This site on the bacterial riboflavin biosynthesis protein RibD C-terminal domain protein asks a binder to cover aromatic and aliphatic side chains while accommodating the amides and acidic groups among them. Part of the surface is helical and part is loop, so burial and hydrogen bonding must be reconciled across an uneven shape.

Target sequence: MAFYFGNLVKNQNLMKKIVYHIASSIDGYIATPNGGVERFLMQGAHADEFQQSLNGYDTVLMGRKTYEFGFQYGIKPGEPAYPGLHHVIVSGTLQFDSNQQVQLVNDQAVEYITHLKKQTGKSIWLCGGGHLAGLLAQHQLIDEVILKVNPIVLGQGIPLFAGLSSPLTLQTAQHKQYKNGVLLLKYEVIKSIDS

Starting nanobody: QVQLVESGGGSVQAGGSLRLSCAASGYTSSIKAMGWFRQAPGKEREGVAALTTSDGRTYYADSVKGRFTVSLDNAKNTVYLQMNSLKPEDTALYYCAAGRTGIFPYLMVQAYDYWGQGTQVTVSA

The two are predicted to dock like this:
């Protein structure tokens, strides 16, 4: 019986999961309006666990502004922010030569990422930002959402999802509270059923 | 607890060199990143150079790249900042920092738990 389900499960399990794994404010912002993240807690047990969780990914997806964020911290175009991960940068305006560690992808990003999901391997980490998350959500490419909810209300900023025309339905898979007030909320995305 | 003590600051002429040292003591096995930051009067503290202890990767602010080198002596738990071709705009109080969480970005102040008291670097024209 387990081997009979193996082919159906294997087709779904052969597809890599895309996991939106990101810090947010209580009111759903991933950054201040100018893209700053200085108000988020970057140390503690939640950060240690996040660092260890990176071993479960082989690829990181970043929008333009998310990748550019690293430039002020010593990353040049074409360099990886997270060594050990394959970087896929979605941008129509950045210019650098793609290489084995860092791939620049333009206006065919959905096709590229759909193909990437069909390969075997570990999960794909969606690092941000809100526009890329909105784009992937619209194409039903996001499988999990893991939020490190910080104990702060920003009031404005970069939203967790931008440009999303219909809601995502989520099912809570796990939650955890840390001593520093961060909440880890893990959700599975419930895929639409066309009838 | 981790205690950090900087040394090696001083005054030099433009074009000169200095080497800063930062000795770490206490529970140093918990340190995943070490970095150098600086603060000029009236300015925000900014990242200068950092390294990760697990793999020795280094990170530099654009303003110092090619002129400054960060390195670690594991046996002495001491991080160094070699500063060459110094400019008057490098004048600042230089701080050593250590973080228990090794997560990018390493030049961001919020990534660090422990701080030294600072050592002054003054570069005259």

Residues are numbered sequentially along each chain, without an antibody numbering scheme. All structures here are models, and every verdict on binding is a prediction drawn from them, not a measurement.

At the start, the nanobody's CDR3 makes most of the contacts. Its Phe104 lies against target Gly70, Tyr73, Ile75, Ala81 and Tyr82, and its Met108 against Val37, Glu38, Met42 and Tyr73. Each design makes one replacement in the incumbent, the best nanobody so far.

## Design 1: Pro105 to Val

Binder Pro105, in CDR3, rests against Phe69 and Tyr73 in a target helix. With valine there, the nanobody is a much poorer predicted binder, and the starting sequence remains the incumbent. The variant has no reliable placement on the target. Valine is similar in size and nonpolar, so the likely loss is proline's ring, which restricts the backbone.

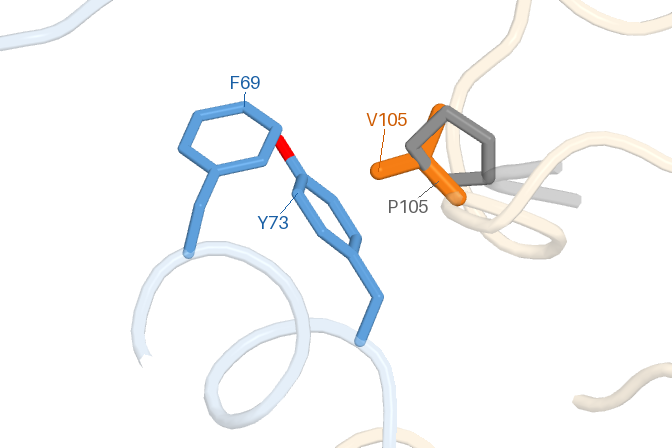
Pro105 to Val beside target Phe69 and Tyr73, with the old side chain gray, the new one orange and target residues blue. In every panel, a dashed line is a polar contact in that particular model; a bond that most other predictions lack is treated as absent in the text.

## Design 2: Thr101 to Val

Thr101 in CDR3 hydrogen-bonds to target Asp48, and valine exchanges its hydroxyl for a methyl group. This design is a better predicted binder and becomes the incumbent. Val101 packs against target Ala47, Asp48 and Gln51, while binder Pro105 loses its contact with Phe69. Broader packing on this helix apparently outweighs the hydrogen bond, perhaps because water can satisfy the aspartate instead.

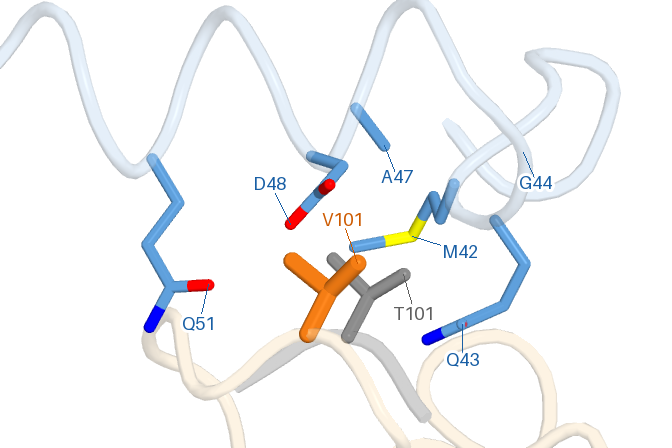
Thr101 to Val, with target Gln43, Ala47, Asp48 and Gln51.

## Design 3: Pro105 to Leu

Binder Pro105 now packs only against target Tyr73, and leucine offers a longer, more flexible side chain. The result is a far poorer predicted binder, with no dependable model of the complex. Like valine, leucine opens the ring and adds a backbone NH, which may unsettle the loop.

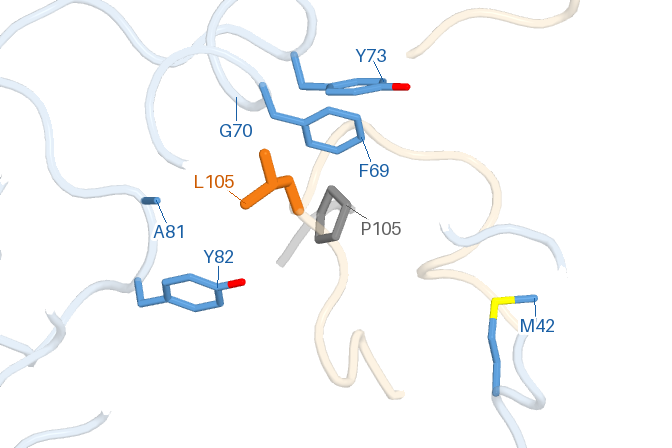
Pro105 to Leu near target Phe69, Gly70 and Tyr73.

## Design 4: Ile103 to Tyr

In the incumbent, CDR3's Ile103 sits against target Phe50, Gln51 and Tyr82. Tyrosine makes the nanobody a much poorer predicted binder, and its position on the target becomes uncertain. A space suited to a compact aliphatic group may have no room for a rigid ring tipped with a hydroxyl.

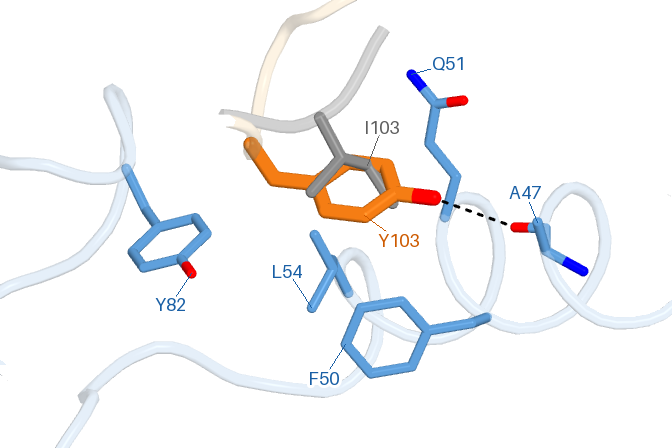
Ile103 to Tyr among target Phe50, Gln51 and Tyr82.

## Design 5: Pro105 to Ile

Isoleucine puts a beta-branched side chain where binder Pro105 meets target Tyr73. This too is a far poorer predicted binder, lacking a trustworthy pose. Branching limits backbone freedom, but evidently cannot stand in for proline's ring.

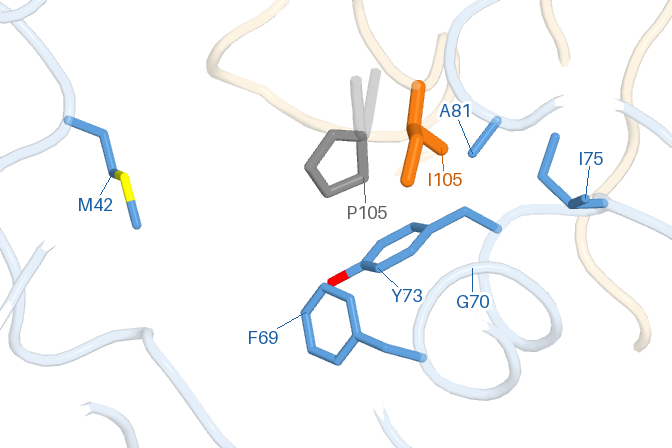
Pro105 to Ile, shown with target Phe69, Tyr73 and Ile75.

## Design 6: Gln110 to Val

Further along CDR3, Gln110 lies against the target loop residues Glu38 and Met42. Shortening it to valine gives a much poorer predicted binder, for which no clear binding arrangement emerges. Valine has neither glutamine's reach nor its amide, and either could matter beside an acidic side chain.

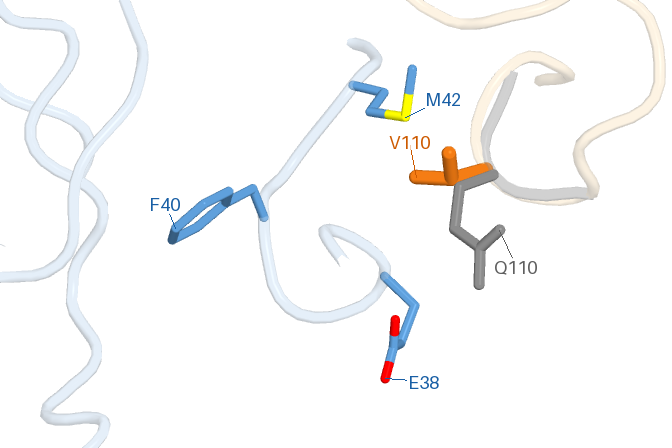
Gln110 to Val, laid onto the earlier design's pose, near target Glu38 and Met42.

## Design 7: Lys32 to Phe

Lys32 in CDR1 only grazes target Gln51, and phenylalanine trades its charge for an aromatic ring. The variant is a far poorer predicted binder and cannot be placed with confidence. So slight a contact does not explain this, though the lysine may help support the neighboring CDR3.

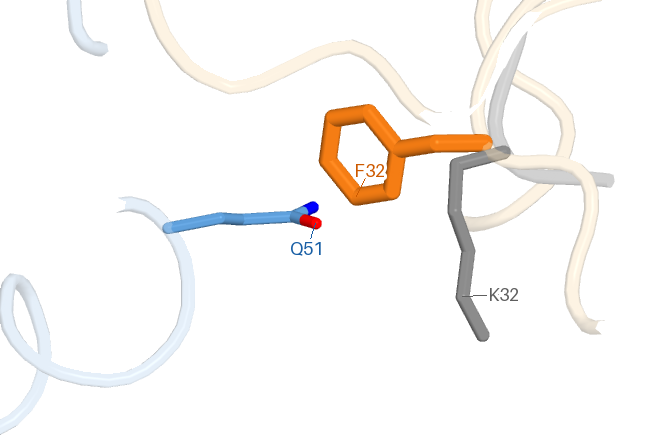
Lys32 to Phe, overlaid on the earlier design's pose, with target Gln51.

## Design 8: Gly102 to Arg

Binder Gly102 makes a backbone hydrogen bond to target Gln51. With arginine in its place, the design is a much poorer predicted binder whose pose is unresolved. Glycine allows a close approach and unusual backbone angles, and a large side chain probably compromises one or both.

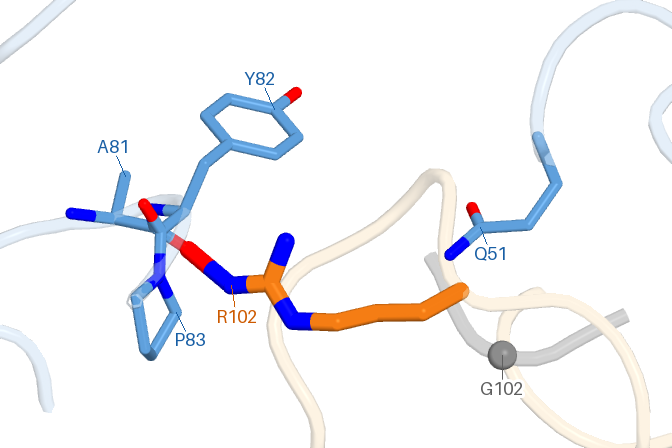
Gly102 to Arg, with target Gln51, Tyr82 and Pro83.

## Design 9: Tyr59 to Leu

Tyr59 belongs to CDR2 and packs against Ile75 in a target loop. Leucine yields a far poorer predicted binder, again without a credible complex. Nonpolar character alone seems insufficient here, and the length or flat face of the tyrosine may be needed.

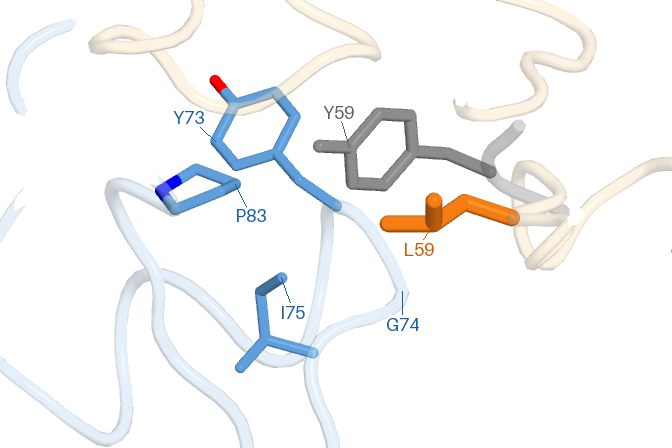
Tyr59 to Leu beside target Gly74, Ile75 and Pro83.

## Design 10: Pro105 to Trp

Tryptophan brings a large aromatic ring to binder position 105, where proline contacts target Tyr73. It makes a much poorer predicted binder, with no settled orientation on the target. Crowding may contribute, but the smaller replacements also fare badly, so loss of proline's geometry is the simpler explanation.

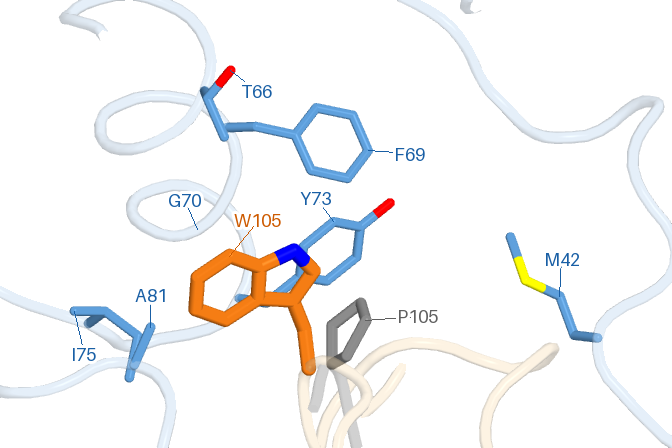
Pro105 to Trp among target Met42, Phe69, Gly70 and Tyr73.

## Design 11: Gln110 to Arg

Binder Gln110 packs against target Glu38 and Met42, and arginine introduces a positive charge near that glutamate. The design is a far poorer predicted binder, too uncertain in pose to establish any salt bridge. Since a shorter nonpolar residue and a longer charged one both do badly, glutamine's particular size and neutral amide probably suit the position.

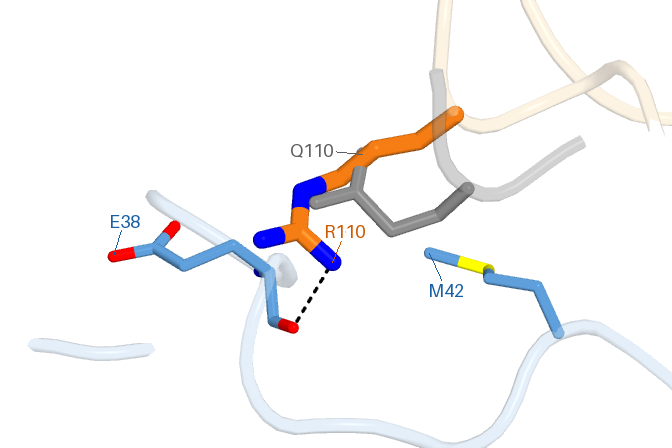
Gln110 to Arg next to target Glu38 and Met42.

## Design 12: Tyr112 to Phe

In the incumbent, CDR3's Tyr112 makes only marginal contact with target Gln43. Phenylalanine removes just the hydroxyl, yet the nanobody is a much poorer predicted binder with no reliable pose. The target contacts do not account for this; the hydroxyl might have a role within the nanobody.

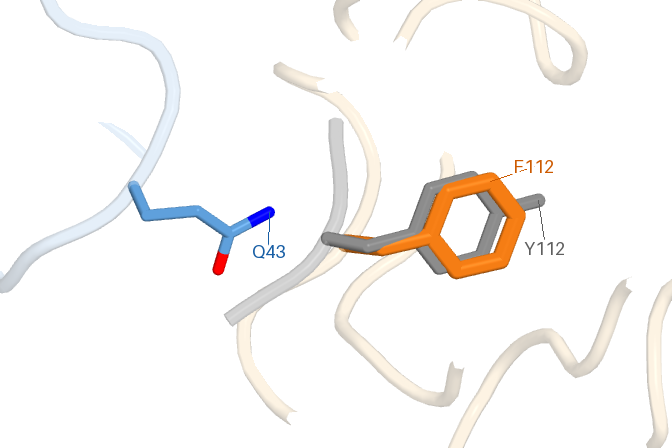
Tyr112 to Phe, superimposed on the earlier design's pose, with target Gln43.

## Design 13: Arg100 to Tyr

Arg100, near the start of CDR3, just brushes target Gln51. The tyrosine variant is a far poorer predicted binder, and where it would sit is unclear. Again the contacts offer little explanation, although losing a positive charge could matter near a site with acidic residues.

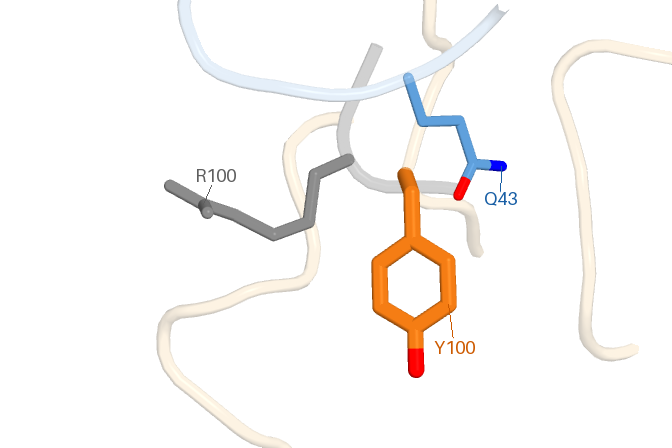
Arg100 to Tyr, shown with target Gln43.

## Design 14: Gly99 to Ala

Gly99, at the base of CDR3, has no consistent contact with the target. Adding alanine's methyl group gives a better predicted binder, which takes over as the incumbent with Val101 retained. Ala99 itself only skims target Gln43, but binder Val101 gains a backbone hydrogen bond to that residue, while binder Gln110 loses contact with Met42. The benefit is probably indirect, with alanine narrowing the loop's conformations toward one that fits.

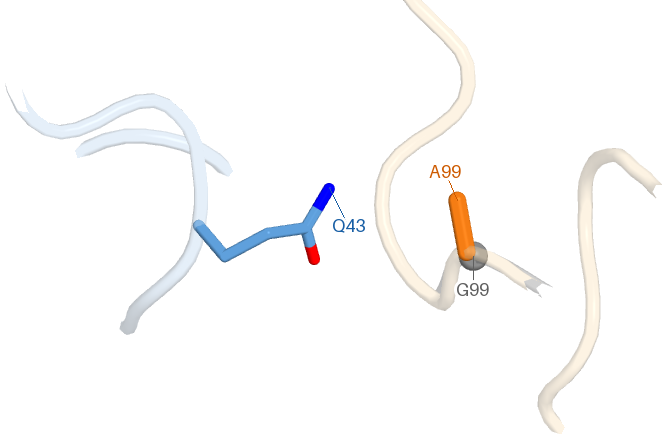
Gly99 to Ala near target Gln43.

## Design 15: Pro105 to Leu

Leucine again replaces binder Pro105 against target Tyr73, now with Ala99 present. Compared with the new incumbent it is a much poorer predicted binder, still without a convincing pose. Whatever alanine does for the loop, it apparently cannot compensate for the missing proline.

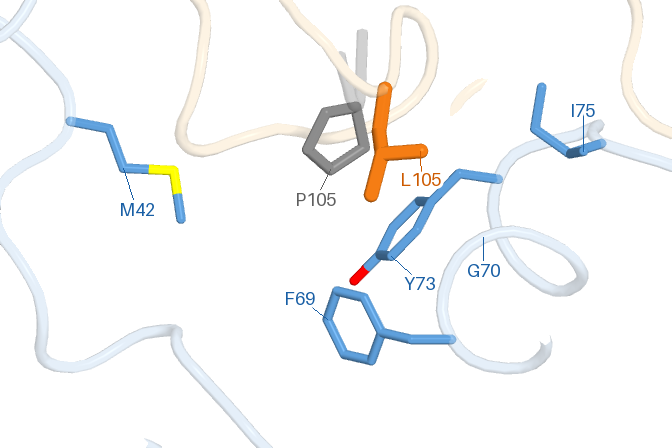
Pro105 to Leu in the Ala99 background, with target Phe69, Gly70 and Tyr73.

## What this target wants

The best nanobody is design 14, which carries Thr101 to Val and Gly99 to Ala. It is a far better predicted binder than the start, and its interface is modelled with confidence.

Final sequence: QVQLVESGGGSVQAGGSLRLSCAASGYTSSIKAMGWFRQAPGKEREGVAALTTSDGRTYYADSVKGRFTVSLDNAKNTVYLQMNSLKPEDTALYYCAAARVGIFPYLMVQAYDYWGQGTQVTVSA

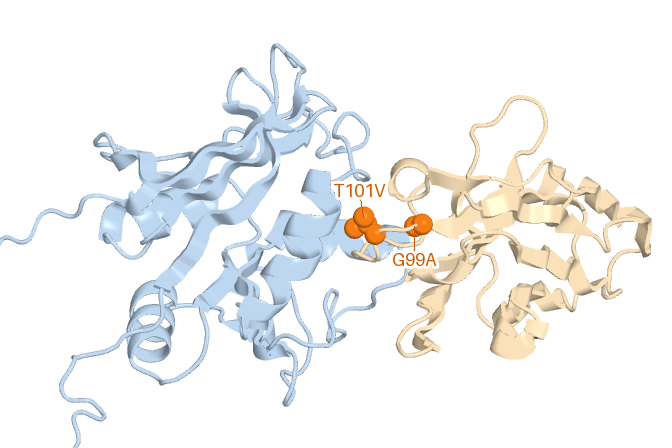
The final complex, with the target pale blue, the binder pale orange and the side chains that differ from the start as orange spheres.

The predictions favor a CDR3 that lays closely fitted nonpolar groups on the target. They prefer Val101 against the helix bearing Ala47, Asp48 and Gln51, compact Ile103 against Phe50, and Pro105 against Tyr73. Binder Phe104, Leu107 and Met108 also gather around Tyr73, and Phe104 and Met108 make broad contacts, though none of these three is tested by replacement.

Polar recognition comes largely from the binder's backbone, with Val101 and Ala111 bonding to target Gln43 and Gly102 to Gln51. The models favor alanine at 99, glycine at 102, glutamine at 110 beside target Glu38, and tyrosine at 59 against target Ile75.

They argue against giving up Pro105, adding bulk at 102 or 103, or counting on a charge at 110 to pair with Glu38. They also favor keeping binder Lys32, Arg100 and Tyr112, where the replacements tried carry a large predicted cost despite minimal contact with the target.